# Substitutions in a minibinder against a RelE/ParE family toxin

The target is a RelE/ParE family toxin from a type II toxin-antitoxin system of Thermaceae.

Target sequence: MAANYQVLLYEDAKGRSQIKSWLEELKQTNPSLYAKARWMLKELLPTIGPDLKEPWAKHIEGPVWELRHRSGIRIYYWRQEKTVFVAAAGEVKQRDKADRELIDYALRAYTELNSED

Its site combines a helical stretch, including A35, R38, W39, E43, T47 and I48, with loop residues such as D51, K53, W56 and R70, and strand residue H69.

Starting binder: MSRLAKGLEQLYNKAGREAAEFDNKKLKRLMKKAKKVFAKVLELDAKEEKSEKDKKEFAAYSNLMLQILHDIFVEVQKEEQKQ

Predicted complex (target, then binder):
């Protein structure tokens, strides 16, 4: 059965992607955490979608939400369409504080993708 | 059946199909636990009148179900990489 929701990974106009670079790095440096992040993006979010609640998902600011895992994985995403999500940034959190830099990155990515130039 | 319970069922059925491809004691234990927890999720989901306690239990068991499903999928990925 096909997934209920599509999850896309953000790229900027020059083809750069924090989320894709982070996943590549994680795959090489920590395969166990990569497996968890992969499941969150390929299984969890595409199947459960907007029904995710704490502790698995938390609203952060504006359109931006955060996928959460107890291992410390945080993935910043938004709902682009009725059945489409976009994930823009990811990290493995080593402190309790939210990463303002990655939240701001996701907000800029959302604005860029939804702006008329 | 609620939309959340349907989504959990989809993940549970996929986990079962994938876990069944391996003779793995941890996967068998995890699938046994998943079956019990999912049965509880369905029991709570089916109540016509839900107290605040019922709603909290439904959320707690749904979250536990997701944790078990996560563990199954990660263990399956480990088995697939051995091949």
């Amino acid at each position: 059965m096909a997934a209920n929701y599509q999850v896309l990974l953000y790229e900027d106009a020059k083809g750069r992607s924090q989320i894709k670079s982070w996943l590549e790095e994680l795959k090489q440096t920590n395969p166990s955490l990569y497996a968890k992040a992969r499941w969150m993006l390929k299984e969890l979010l595409p199947t459960i979608g907007p029904d995710l609640k704490e502790p698995w998902a938390k609203h952060i600011e504006g359109p931006v939400w955060e996928l959460r895992h107890r291992s410390g994985i945080r993935i910043y995403y938004w709902r682009q369409e009725k059945t489409v999500f976009v994930a823009a940034a990811g990290e493995v959190k080593q402190r309790d504080k939210a990463d303002r830099e990655l939240i701001d990155y996701a907000l800029r990515a959302y604005t860029e993708l939804n702006s008329e130039d | 059946m609620s939309r959340l319970a349907k989504g959990l069922e989809q993940l549970y059925n996929k986990a079962g199909r994938e876990a069944a491809e391996f003779d793995n004691k941890k996967l068998k234990r995890l699938m046994k636990k998943a079956k019990k927890v999912f049965a509880k999720v369905l029991e709570l989901d089916a109540k016509e009148e839900k107290s605040e306690k019922d709603k909290k239990e439904f959320a707690a068991y749904s979250n536990l179900m997701l944790q078990i499903l996560h563990d199954i999928f990660v263990e399956v990925q480990k088995e697939e990489q051995k091949q």

This 83-residue minibinder meets the site through helices 1 and 3. All structures and effects here are computed, and none has been confirmed by experiment. Each round modifies, and is compared with, the parent sequence, meaning the best design so far.

## Round 1

What does S62E/Q77D do in binder helix 3?

Result: Predicted binding is stronger, and both substitutions are kept. Position 62, previously without a steady partner, forms a salt bridge with target K53, while position 77 loosens against target A35. The new charge pair is the likelier cause, though it is not tested alone.

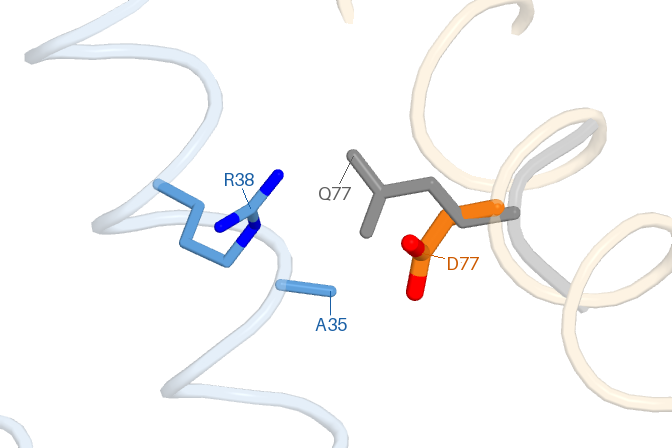
Q77D beside target A35 and R38, with the old side chain gray, the new one orange and target residues blue. These views use one predicted model apiece and draw its polar contacts as dashes; the text counts only contacts that most of the models share.

## Round 2

How does L11E in helix 1 fare?

Result: It is predicted to impair binding severely. The leucine rests against target E43, T47 and I48, whereas the glutamate variant cannot be placed reliably. Losing a nonpolar side chain and putting negative charge beside target E43 probably both hurt.

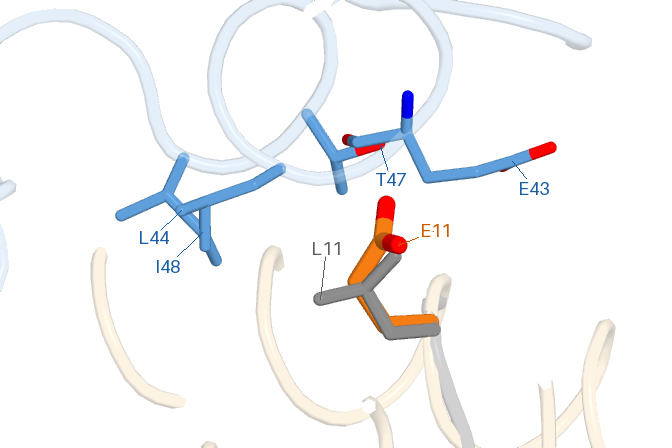
L11E overlaid on the parent pose, with target E43, L44, T47 and I48.

## Round 3

What follows from K14R/L66F, in helices 1 and 3?

Result: Predicted binding is much weaker. Arginine preserves the salt bridge to target E43, and phenylalanine extends position 66 from target W56 to L44, I48 and L52. These added contacts do not explain the loss.

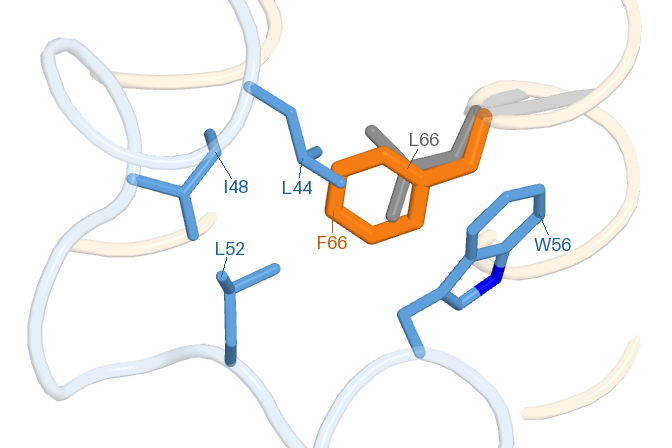
L66F among target L44, I48, L52 and W56.

## Round 4

What happens with L11F?

Result: Predicted binding weakens sharply. The ring retains leucine's partners and adds target W39 and L44, while binder Q10 loses its packing against target T47. Size or shape apparently matters here, beyond being nonpolar.

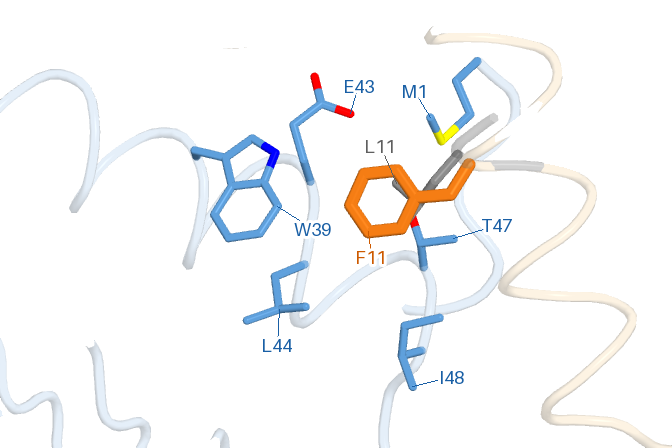
L11F with target M1, W39, E43, L44, T47 and I48.

## Round 5

What is the effect of G7L/Q10M/D71Y, across helices 1 and 3?

Result: The combination is predicted to impair binding greatly, and no dependable arrangement emerges. Methionine cannot reproduce binder Q10's hydrogen bond to target N4. Bulk may also fit poorly where binder G7 grazes target T47 and I48, or binder D71 grazes target R70.

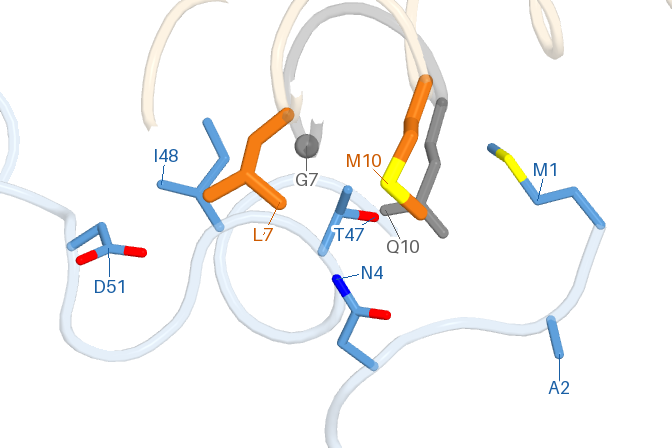
Q10M and G7L near target N4, T47, I48 and D51.

## Round 6

How does L4P/L11Y/Q67T compare with the parent sequence?

Result: Predicted binding is far weaker, with the binder's placement uncertain. Previously, binder L4 lay against target I48 and D51, and binder Q67 hydrogen-bonded to target R70. Proline may disturb helix 1, and tyrosine may share phenylalanine's difficulty at position 11.

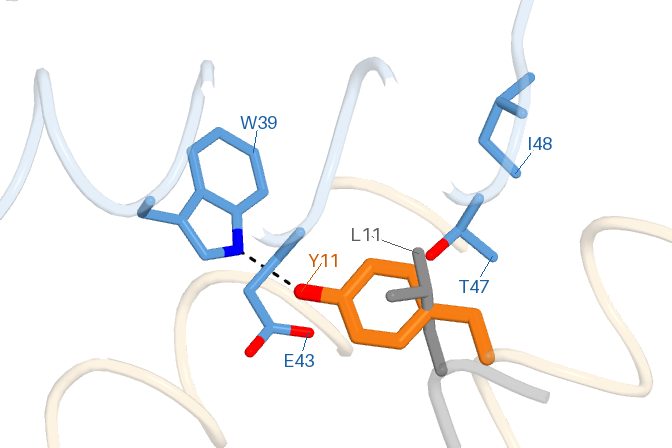
L11Y beside target W39, E43, T47 and I48.

## Round 7

What does D77F do, late in helix 3?

Result: It is predicted to improve binding and joins the parent sequence. Aspartate only brushed target A35, but phenylalanine lies against Y34, A35 and R38, and binder V74 now meets target A35 and K36. Covering nonpolar surface plausibly supplies the gain.

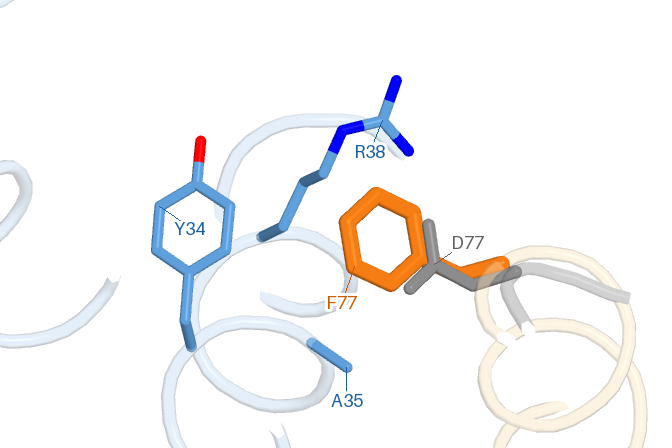
D77F with target Y34, A35 and R38.

## Round 8

What comes of Q10T/K14Y in helix 1?

Result: Predicted binding falls steeply. The new side chains still touch target T47 and E43, respectively, but the hydrogen bond to N4 and the salt bridge to E43 disappear. One or both polar links probably matter.

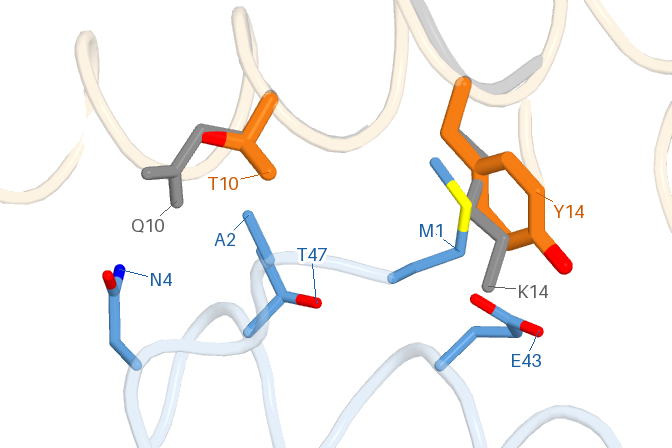
Q10T/K14Y near target N4, E43 and T47.

## Round 9

How does G7F/L11E affect the design?

Result: Much weaker binding is predicted, without a trustworthy pose. L11E alone already had this effect, so little can be learned about placing a ring where glycine skimmed target T47 and I48.

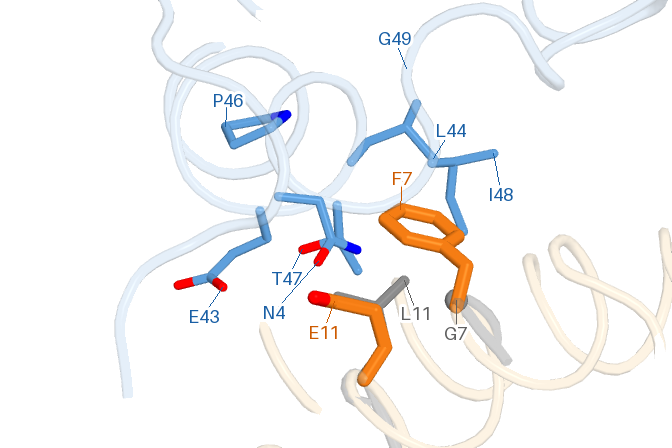
G7F/L11E overlaid on the parent pose, near target E43, L44, T47 and I48.

## Round 10

What does E62T/H70T/D71E change in helix 3?

Result: Predicted binding is weaker. Position 62 loses its salt bridge to target K53, and position 70 keeps its packing but loses its hydrogen bond to target H69. Binder E71 hardly reaches target R70, and a hydrogen bond gained between binder Q67 and that arginine apparently fails to compensate.

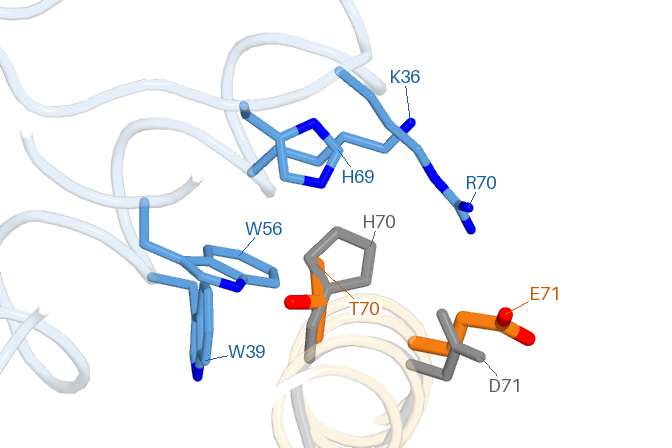
H70T and D71E with target K36, W39, W56, H69 and R70.

## Round 11

How does V74M in helix 3 fare?

Result: Predicted binding is essentially unchanged, so valine stays. Methionine adds target W39 to its contacts with A35 and K36, but binder F77 loses target Y34 and R38. The gain and loss may cancel.

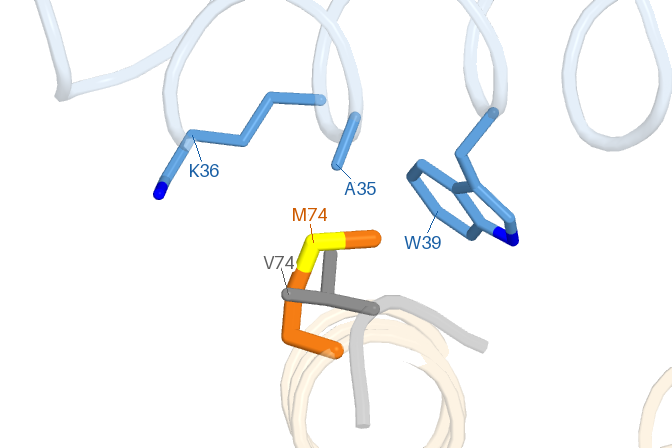
V74M beside target A35, K36 and W39.

## Round 12

What happens with L11E/N63L/F77M?

Result: The set is predicted to impair binding heavily and leaves the pose unresolved. L11E could account for this by itself, obscuring any effect of replacing binder N63, beside target P55, or the ring at position 77.

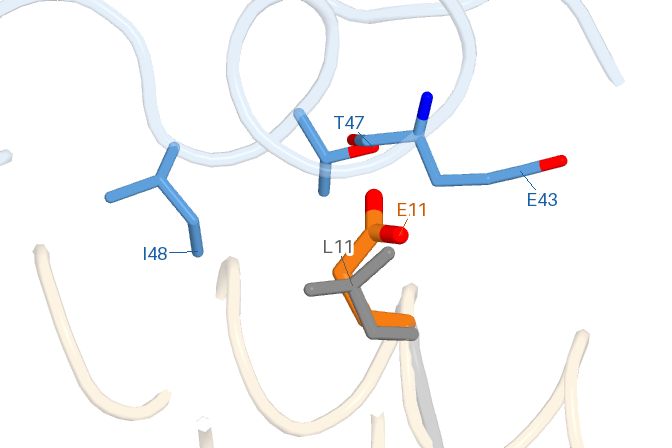
L11E overlaid on the parent pose, with target E43, T47 and I48.

## Round 13

What follows from K36P/N63D/H70M, in binder helices 2 and 3?

Result: Predicted binding is stronger, and all three substitutions carry forward. Binder D63 keeps the contact with target P55 while adding a hydrogen bond to W56 and a salt bridge to R70. Binder M70 gives up histidine's hydrogen bond but spreads from target W39 and H69 onto K36, M40 and W56.

Charge pairing and a flexible nonpolar chain may both help, though neither is isolated. Binder position 36 has no steady target contact before or after.

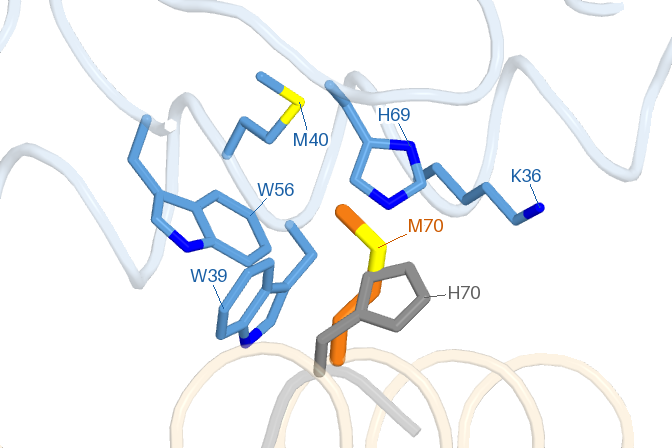
H70M among target K36, W39, M40, W56 and H69.

## Round 14

What is the effect of L4Y/E62D/F73W?

Result: Predicted binding holds level, and the parent sequence stands. Tyrosine keeps leucine's partners, while the shorter acid at position 62 loses the salt bridge to target K53. Tryptophan retains target W39, adds R38 and E43, and hydrogen-bonds to the A35 backbone, perhaps offsetting that loss.

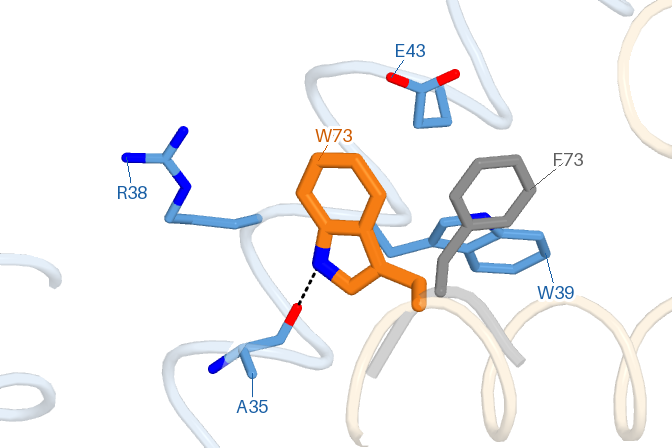
F73W with target A35, R38, W39 and E43.

## Round 15

What does L69V do in helix 3?

Result: Predicted binding is about the same, so leucine remains. Valine settles against target W39, which leucine only grazed, suggesting that this contact adds little.

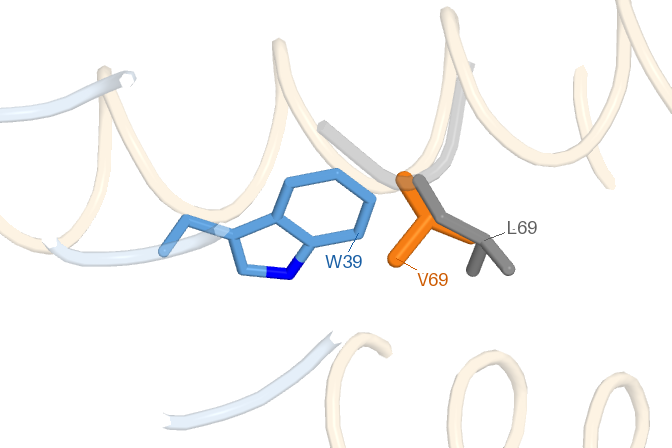
L69V beside target W39.

## Round 16

How does L4M in helix 1 compare?

Result: No clear change in binding is predicted, and it is not adopted. Methionine covers target I48 and D51 as leucine does, consistent with a position that accepts several sizeable side chains.

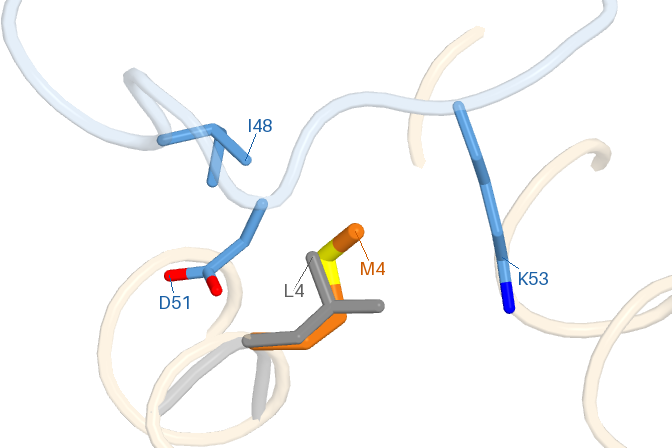
L4M near target I48, D51 and K53.

## Round 17

What comes of E43A/F77D/K78A, in binder helices 2 and 3?

Result: Predicted binding stays comparable, and the parent sequence is retained. Binder positions 43 and 78 lack steady target contacts either way. D77 trades the ring's packing for a salt bridge to target R38. That bridge was absent before round 7, which may explain why aspartate keeps pace here.

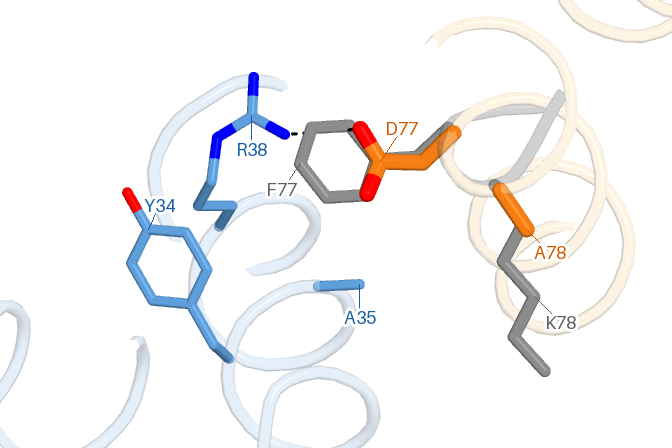
F77D and K78A near target Y34, A35 and R38.

## Round 18

What does L66I/F77W do in helix 3?

Result: Predicted binding is much as before, and neither substitution is kept. Isoleucine retains target L44 and W56 and adds W39, while tryptophan meets the same residues as phenylalanine. Similar chemistry seems to do a similar job.

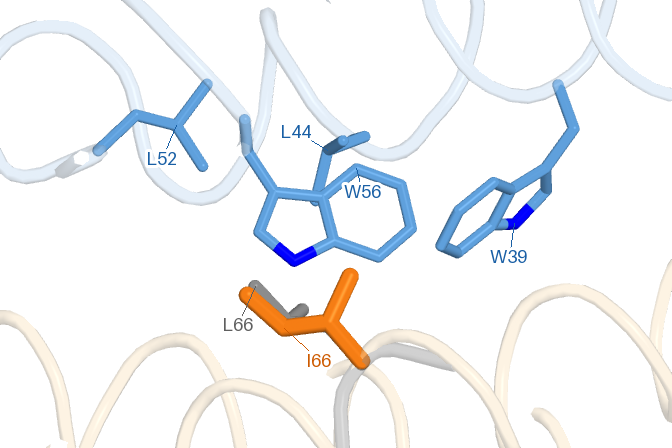
L66I among target W39, L44, L52 and W56.

## What the target wants

The best design comes from round 13 and carries K36P/S62E/N63D/H70M/Q77F relative to the start. Its predicted binding is far stronger than the starting binder's, and its interface is confidently modelled.

Final binder: MSRLAKGLEQLYNKAGREAAEFDNKKLKRLMKKAKPVFAKVLELDAKEEKSEKDKKEFAAYEDLMLQILMDIFVEVFKEEQKQ

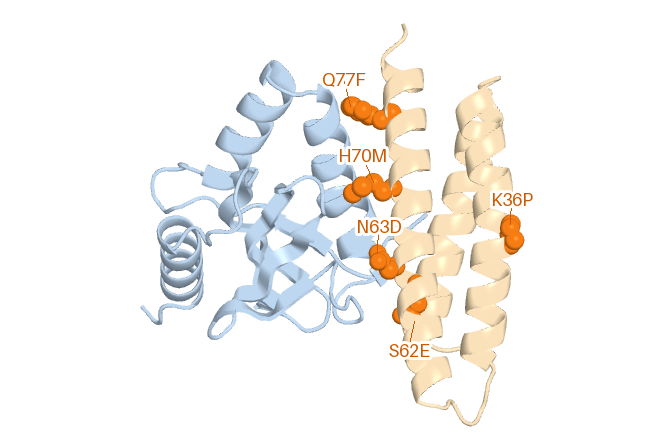
The final complex, with the target pale blue, the binder pale orange and side chains that differ from the start as orange spheres.

In binder helix 1, the predictions favor leucine at position 11 against target E43, T47 and I48. They also favor retaining binder Q10 and K14 as polar partners for target N4 and E43, although these were only changed in combinations. Position 4 accepts leucine, methionine and apparently tyrosine.

In helix 3, they favor acids at positions 62 and 63, facing target K53 and R70, and nonpolar packing around target W39 and W56: an aliphatic chain at 66, methionine at 70 and an aromatic ring at 73. Position 77 suits a ring against target Y34, A35 and R38, or aspartate when it pairs with R38.

The predictions argue most directly against glutamate or phenylalanine at binder position 11. Proline at 4, bulk at 7 and phenylalanine at 66 are also suspect, though never tested alone. Extra contacts by themselves do not ensure stronger predicted binding.